# A nanobody against a DUF2158 domain: interface notes on successive mutants

## The starting complex

The target was a DUF2158 domain-containing protein from Spirochaetales. The structures and the outcomes below were all computed; no binding was measured in an assay.

Target sequence: MSVRATERLIGDVVIATGLANSPKMVVQSVNIDAKTVTTVWFSDTHEGQEAVFPASSLDRFEAPAAPAKASKKPGKRK

The binder was a nanobody, a single antibody domain that reaches its target mainly through three loops, CDR1, CDR2 and CDR3. Residues in both chains are numbered sequentially along the sequences shown.

Starting nanobody: QVQLVESGGGLVQAEGSLRLSCLVSGDSLSFLLIGWYRQAPGKQREFVARILLNGRINYADSVRGRFTISKDNSKKTLYLQMGSLQPEDTAVYYCRLISFDDYWGQGTQVTVSS

Backbone model:
Amino acid sequence: MSVRATERLIGDVVIATGLANSPKMVVQSVNIDAKTVTTVWFSDTHEGQEAVFPASSLDRFEAPAAPAKASKKPGKRK
Amino acid sequence: QVQLVESGGGLVQAEGSLRLSCLVSGDSLSFLLIGWYRQAPGKQREFVARILLNGRINYADSVRGRFTISKDNSKKTLYLQMGSLQPEDTAVYYCRLISFDDYWGQGTQVTVSS
Repeated sequence: MSVRATERLIGDVVIATGLANSPKMVVQSVNIDAKTVTTVWFSDTHEGQEAVFPASSLDRFEAPAAPAKASKKPGKRK
Repeated sequence: QVQLVESGGGLVQAEGSLRLSCLVSGDSLSFLLIGWYRQAPGKQREFVARILLNGRINYADSVRGRFTISKDNSKKTLYLQMGSLQPEDTAVYYCRLISFDDYWGQGTQVTVSS
């Protein structure tokens, strides 16, 4: 289900629904009136990237499992 | 490789204050997001406060005006100054950093007695 451009979305991880190889992106800001979302991520070469998407073109990436008390990466499975 | 270690939690009476610290170790100086999240027993983890890549700071509505997030780059430490604490703030508080990966600390317990 696509995301809604709301303030709560800021800081969530999203992916572009139409792209098979979408990067995982962090929501940096939203434009509620335009229903657009500004995302940021690091490329495979660790360069910062930024793009603006319609909220309707993004899905939340599933939230990681709650962190264990031991230091483990959250919720990611290979 | 990045590690996050929270400290400063404890037991405090309602209306009290605490300052949490999160020491960031490793070689990541860049982040997309660094912030604080919390999880009360039996509840899902929720956002508390964050600093974004562009320097913007956000707070959850439930903590706005009572909590202040800040960082000291020279000490590689993220802070959460918590004031006017209420029993509803009782939770394990986690530091989170998103850079090349999504990193979480082990958490520090904050318990606010009525």

In the starting model, the nanobody lay across target strands carrying G11, V13, V26, V27, Q28, V40, W41, F42, H46 and G48, with I10 in an adjoining loop. From CDR1, binder L32 sat against target V26, V40, W41 and F42, while L33 rested on G11. From CDR2, R50 hydrogen-bonded to the backbone of I10 and packed against G11, L52 covered I10, L53 met V40, and N54 lay against Q28. From CDR3, I98 contacted V26 and F100 packed against F42 and H46. Framework residues R45, Y94 and W104 touched the target's later segment at P64, A66, P67 and P74.

Each mutant below was built on the parent, meaning the best design up to that point.

## CDR2 beside I10, G11 and Q28

The first mutant combined two CDR2 mutations, L52N and N58F. In the parent, L52 packed against target I10, and N58 made only slight contact with the same residue. The double mutant was a poorer predicted binder, and the parent was kept. Neither new side chain could be placed with confidence. Replacing greasy leucine with polar asparagine probably suited I10 badly, but the two mutations were never separated, so N58F may have contributed.

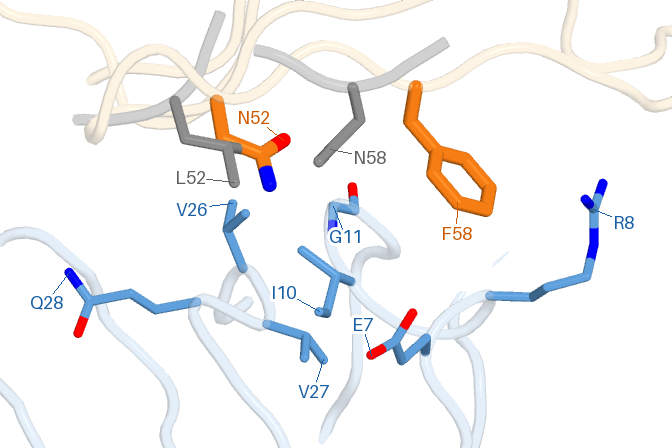
Close-up of L52N and N58F near target residues I10, G11 and Q28, with the old side chains in gray, the new ones in orange and the target's residues in blue. Dashes in these pictures mark polar contacts in a single prediction; the text follows the consensus of the predictions, so the two can differ.

The next mutant carried N54Y alone. N54, also in CDR2, packed against target Q28 in the parent. Predicted binding was essentially unchanged, so the mutation was not carried forward. The position of Y54 was uncertain in the model. Tyrosine is larger and aromatic but keeps a polar group, which may be why it was tolerated near a polar glutamine.

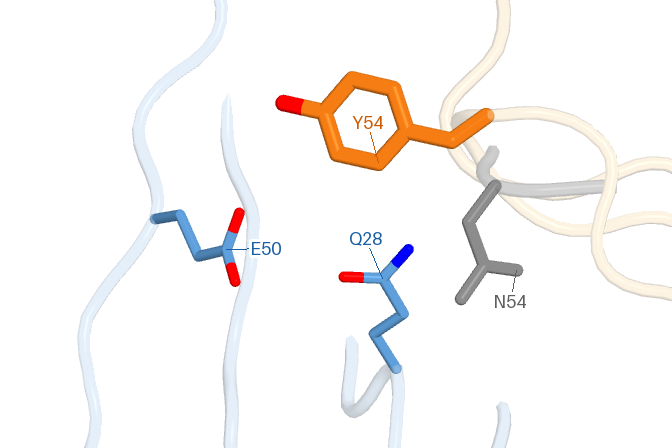
Close-up of N54Y near target residues Q28 and E50.

R50N was then paired with D101Q. Binder R50 held the backbone of target I10 through a side-chain hydrogen bond and packed against G11; D101, in CDR3, had no steady contact with the target. This mutant was a better predicted binder and became the new parent. That was not obvious from the contacts: N50 only grazed G11, the hydrogen bond to I10 was gone, and Q101 still touched nothing steadily. The nanobody also shifted in its modelled pose. The contacts do not explain the gain, and it cannot be assigned to either mutation.

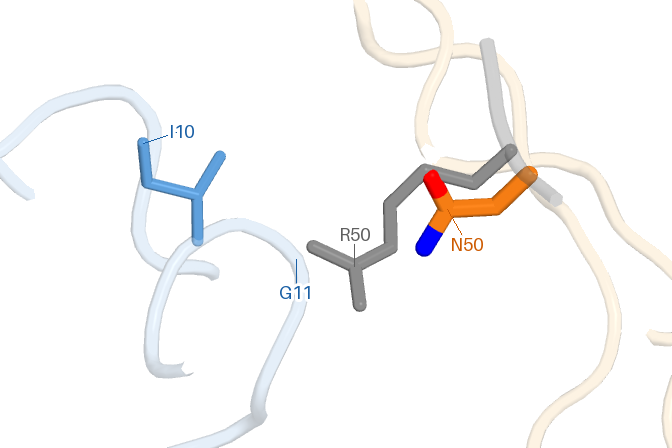
Close-up of R50N near target residues I10 and G11.

## CDR3 and CDR1 around F42 and H46

A triple mutant followed, with N58I in CDR2 and S99L and F100L in CDR3. In the parent, N58 lightly touched target I10, S99 lightly touched F42, and F100 packed against both F42 and H46. By the model, the triple mutant was much less likely to bind, and all three mutations were dropped. None of the new side chains had a dependable position. One plausible contributor was the loss of the aromatic ring at position 100, which had faced two ring-bearing target residues, but three simultaneous changes leave the cause open.

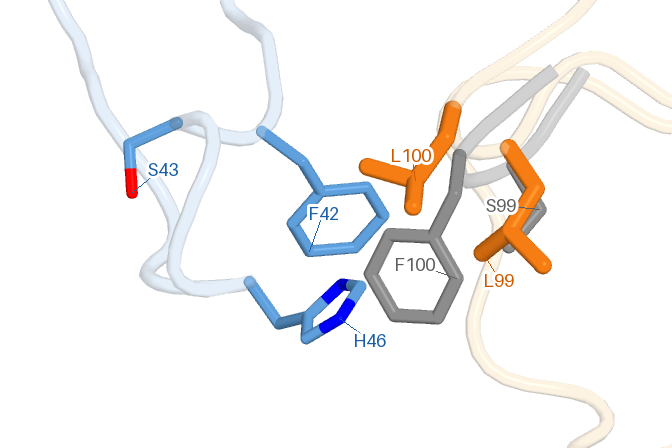
Close-up of F100L and S99L near target residues F42, S43 and H46.

Another triple mutant joined S30R in CDR1 to N50K and N54V in CDR2. S30 had made slight contact with target F42, N50 had skimmed G11, and N54 had packed against Q28. Predicted binding was reduced, and the parent stayed in place. The model gave no reliable placement for R30, K50 or V54. Valine cannot offer glutamine the polar partner that asparagine can, which may have cost something at Q28. The result does not show which of the three mutations did the harm.

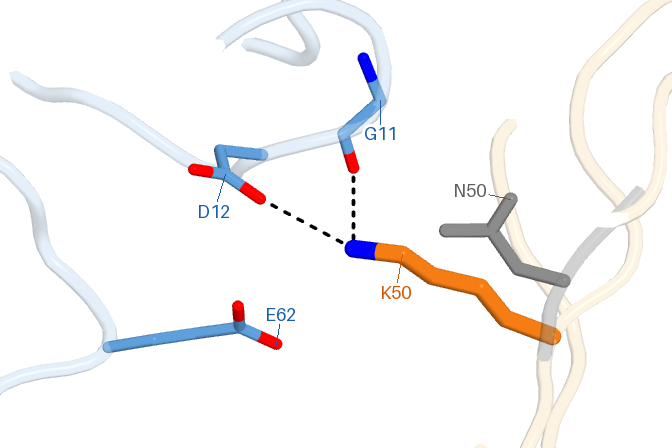
Close-up of N50K near target residues G11, D12 and E62.

F100I tested the CDR3 aromatic position by itself. The parent's F100 packed against target F42 and H46. The mutant was a poorer predicted binder and was set aside. I100 had no confidently modelled position. Isoleucine is hydrophobic but smaller and not aromatic, so it probably made a weaker partner for the phenylalanine and histidine. Because this was a single mutation, the loss can be traced to position 100.

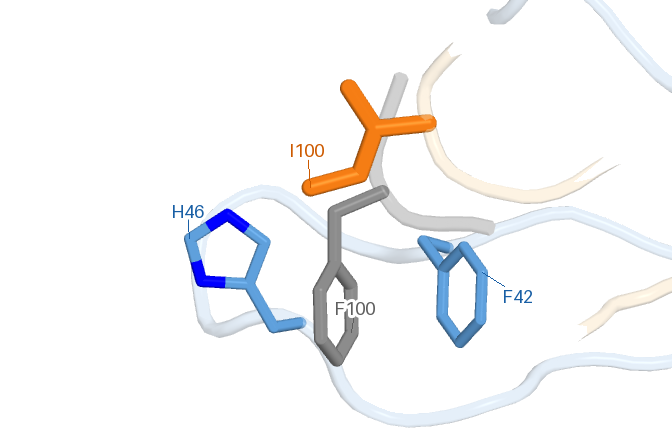
Close-up of F100I near target residues F42 and H46.

## The strand face from G11 to F42

Attention returned to CDR2 with N54H, again a single mutation at the residue that packed against target Q28. The histidine mutant was less likely to bind, by the model, and the parent kept asparagine. H54 could not be placed reliably. Histidine is bulkier than asparagine, but so is tyrosine, which had left predicted binding level in an earlier parent. Size alone therefore does not account for the result, and the contacts offer no clearer reason.

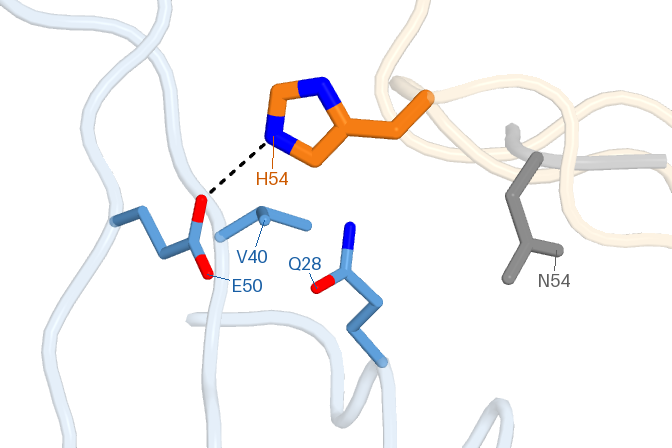
Close-up of N54H near target residues Q28, V40 and E50.

The next mutant changed three hydrophobic residues at once: L32V and L33Y in CDR1 and F100Y in CDR3. L32 had packed against target V26, V40, W41 and F42; L33 against G11 and V26; and F100 against F42 and H46. Predicted binding was greatly reduced, and the mutant was discarded. None of the replacements had a confident position. Valine is smaller than leucine, while tyrosine brings added bulk and a polar hydroxyl, so the fit against this largely hydrophobic surface may have suffered. The share due to each mutation remains unknown.

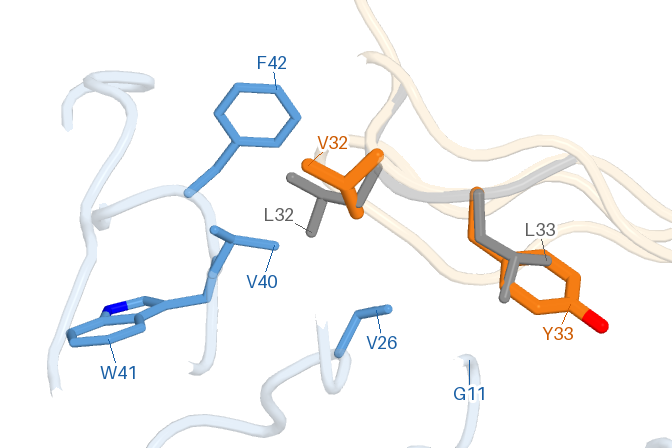
Close-up of L32V and L33Y, with the variant laid onto the earlier design's pose, near target residues G11, V26, V40, W41 and F42.

S99Y was a single CDR3 mutation. The parent's S99 made only light contact with target F42. With tyrosine there, the nanobody was a much poorer predicted binder, and serine was retained. Y99 had no trustworthy placement. Serine is small and tyrosine is large, so the likeliest reading is that the loop had little room for the extra bulk. A residue with few contacts can still matter if its small size lets its neighbors fit.

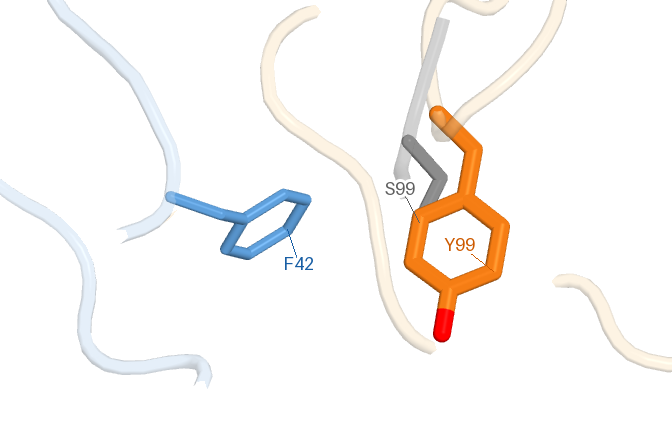
Close-up of S99Y near target residue F42.

## Charged and polar positions around I10 and H46

A further triple mutant combined S30R in CDR1 with N50R and R56N in CDR2. The parent's S30 lightly touched target F42, N50 barely reached G11, and R56 packed against I10. N50R restored the starting residue at that position. The mutant was a better predicted binder and became the parent. R30 now packed against F42 and hydrogen-bonded to the backbone of H46, while R50 hydrogen-bonded to the backbone of I10 and packed against I10 and G11. N56 had no steady contact. The pose moved, and framework R45 gained packing against A66. The two long, polar arginine side chains probably helped by supplying these new hydrogen bonds, although the gain belongs to the combination.

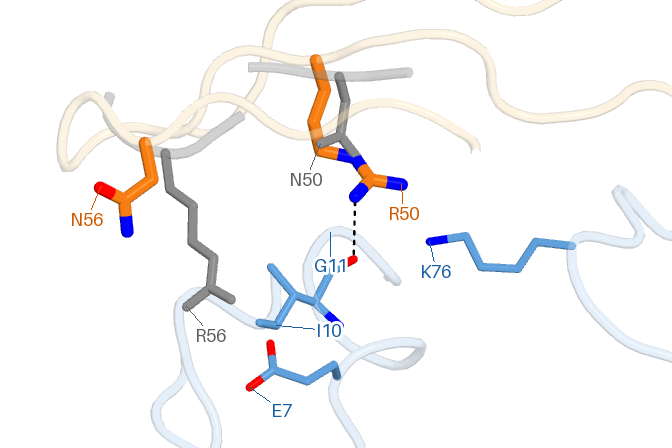
Close-up of N50R and R56N near target residues E7, I10, G11 and K76.

F100L was next tried alone in this new parent, where F100 still packed against target F42 and H46. The mutant was a poorer predicted binder, so phenylalanine was kept. L100 did touch the same two target residues, in a somewhat shifted pose. The contact list survived but the prediction did not, which suggests that leucine, lacking an aromatic ring, was a less suitable partner even where it could reach.

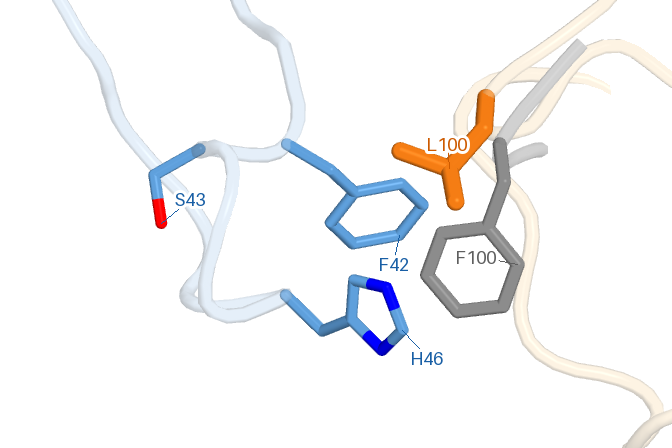
Close-up of F100L near target residues F42, S43 and H46.

L53F was a single mutation in CDR2, at a leucine that packed against target V40. Predicted binding was improved, and the phenylalanine was carried forward in the new parent. F53 packed against the same valine, and the pose shifted. Phenylalanine is larger than leucine and equally hydrophobic in character, so it may have covered the greasy surface around V40 more fully.

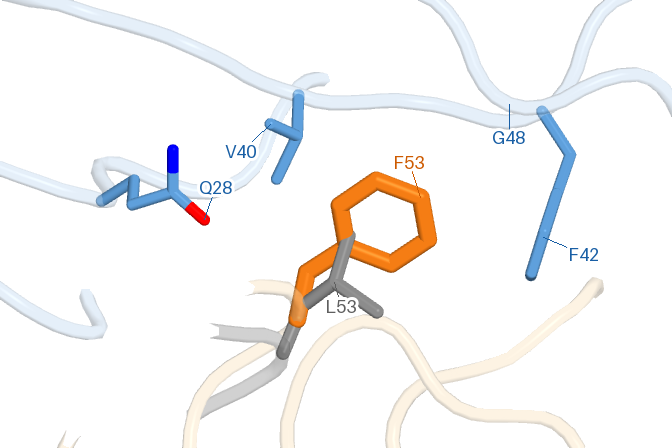
Close-up of L53F near target residues Q28, V40, F42 and G48.

## The hydrophobic center and its CDR3 border

A triple mutant placed F31I and L33Y in CDR1 and F100P in CDR3. F31 had made slight contact with target F42, L33 had packed against G11 and V26, and F100 against F42 and H46. The model rated this mutant much less likely to bind, and the parent was unchanged. No replacement was placed with confidence. Proline is small and lacks an aromatic ring, so losing F100 was probably part of the problem, with the other two mutations possibly adding to it.

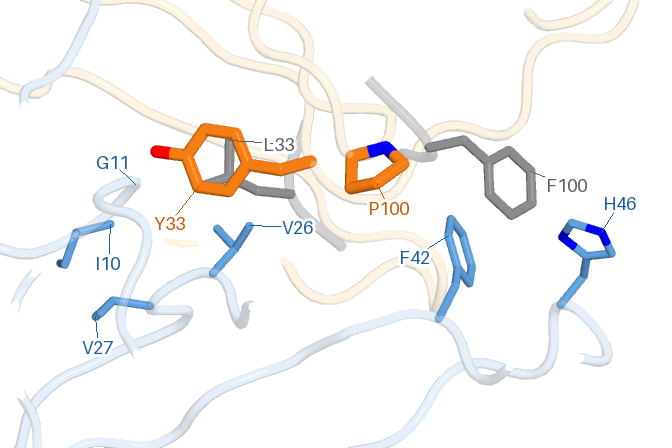
Close-up of L33Y and F100P near target residues I10, G11, V26, F42 and H46.

L52I in CDR2 was then combined with F100Y in CDR3. In this parent L52 packed against target Q28, having started the series against I10, and F100 packed against F42 and H46. The pair made a far poorer predicted binder and was rejected. I52 only brushed I10 and V26, whereas Y100 kept its packing against F42 and H46; the pose shifted as well. Weaker contact at position 52 may have contributed, but tyrosine's added hydroxyl could also have been unwelcome, and the pair does not separate them.

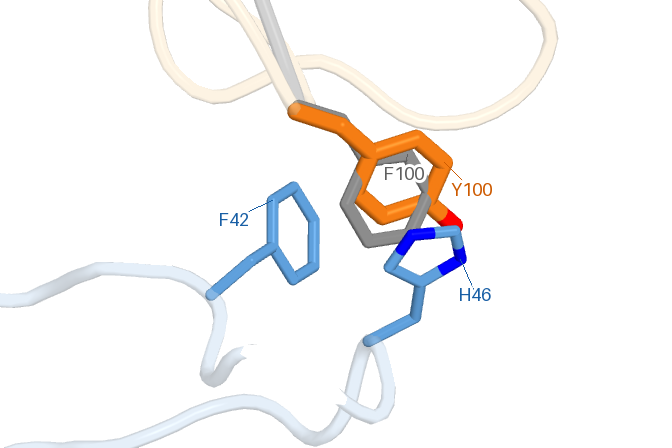
Close-up of F100Y near target residues F42 and H46.

R96Q changed one CDR3 residue, an arginine that made only light contact with target G11 and V13. Predicted binding fell sharply, and arginine was kept. Q96 had no reliable position. Glutamine is shorter and uncharged, and either loss may have mattered. Such slight contacts in the parent do not by themselves explain so large a drop.

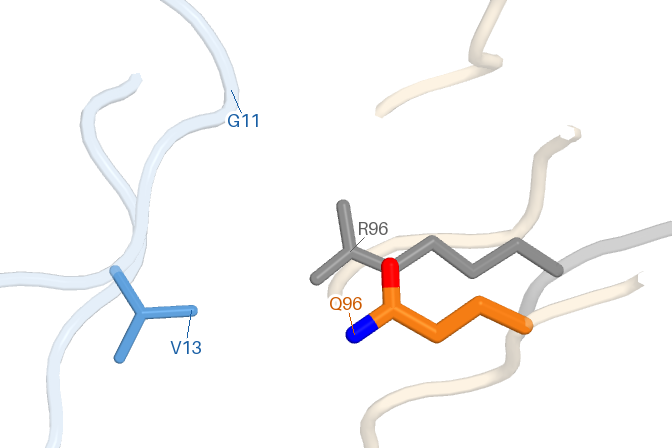
Close-up of R96Q near target residues G11 and V13.

The next mutant reversed the CDR2 phenylalanine with F53L and added F100I in CDR3. F53 had packed against target V40, and F100 against F42 and H46. This was a much poorer predicted binder, so both phenylalanines stayed. L53 still met V40, but I100 packed only against H46, and the pose shifted. Losing two aromatic side chains probably thinned the hydrophobic cover, F42 included.

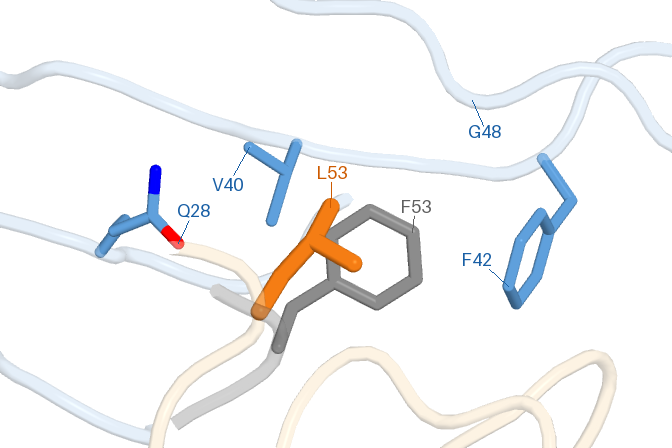
Close-up of F53L near target residues Q28, V40, F42 and G48.

S99P returned to the small CDR3 serine that lightly touched target F42. As a single mutation it left the nanobody much less likely to bind, by the model, and it was not kept. P99 had no confident placement. Proline is bulkier than serine and stiffens the backbone, and either property could have disturbed the loop.

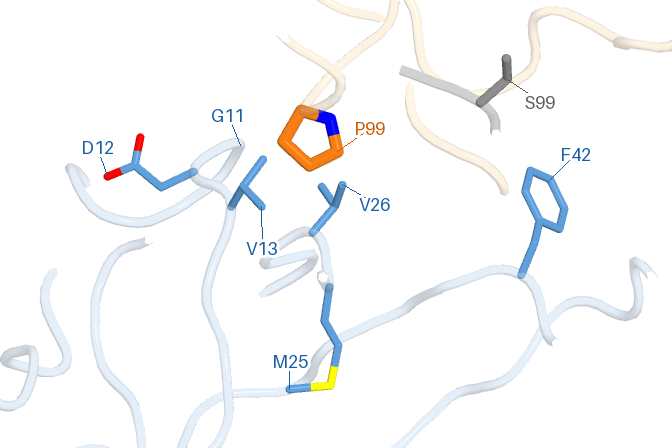
Close-up of S99P, with the variant laid onto the earlier design's pose, near target residues G11, V13, V26 and F42.

R96K and S99V were tested together in CDR3. R96 lightly touched target G11 and V13, and S99 lightly touched F42. Predicted binding was again greatly reduced, and the parent stood. Neither K96 nor V99 was placed reliably. Lysine keeps arginine's positive charge, so charge alone was evidently not enough to preserve the prediction in this pair. Valine's extra bulk at position 99 may have been the cause, or part of it.

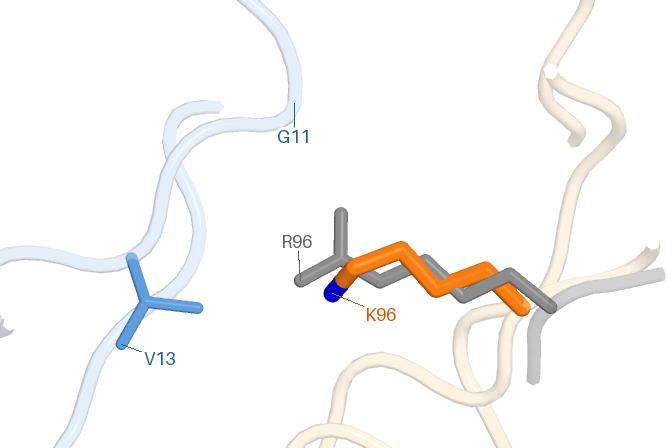
Close-up of R96K near target residues G11 and V13.

## The final complex

The best design was therefore the parent that arose with L53F. It differed from the starting nanobody by S30R, L53F, R56N and D101Q, and was a far better predicted binder, with a modelled interface of moderate confidence.

Final nanobody: QVQLVESGGGLVQAEGSLRLSCLVSGDSLRFLLIGWYRQAPGKQREFVARILFNGNINYADSVRGRFTISKDNSKKTLYLQMGSLQPEDTAVYYCRLISFQDYWGQGTQVTVSS

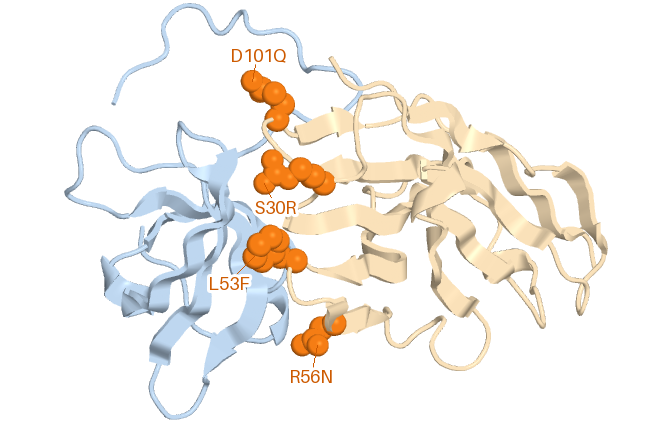
The whole final complex, with the target in pale blue, the binder in pale orange and the side chains that differ from the start shown as orange spheres.

## What this target wants from a binder

The predictions favored a hydrophobic center flanked by a few polar anchors. In the final model, binder L32 packed against target V26, V40, W41 and F42, L33 against G11 and V26, I98 against V26, and F53 against V40. Phenylalanine at 53 was supported by a single mutation. Changes at 32 and 33 appeared only in poor combinations, so keeping leucine there was the cautious choice, not a proven need.

Position 100 called for phenylalanine, facing target F42 and H46. Leucine and isoleucine each lowered the prediction when tested alone; tyrosine and proline failed only in company. Position 99 favored serine: tyrosine and proline were each strongly unfavorable alone, and leucine and valine appeared in mutants that fared as badly. Bulk was best avoided there.

Arginine was favored at 96, where glutamine alone was costly and lysine failed alongside S99V. Arginines at 30 and 50 offered hydrogen bonds to the backbone of H46 and I10, but their value depended on context. S30R also appeared in a poorer mutant, and R50N had accompanied an earlier gain.

Beside Q28, asparagine at 54 served well, and its own backbone hydrogen-bonded to Q28 in the final model. Tyrosine was neutral there, histidine was unfavorable, and valine was tried only in a poor combination. At 52, leucine was the safer choice, since asparagine and isoleucine both came with losses, though never alone. The broader lesson was to keep the aromatic and greasy contacts over V40, F42 and H46, to place polar groups where they can reach the backbone, and to leave the tight CDR3 turn small.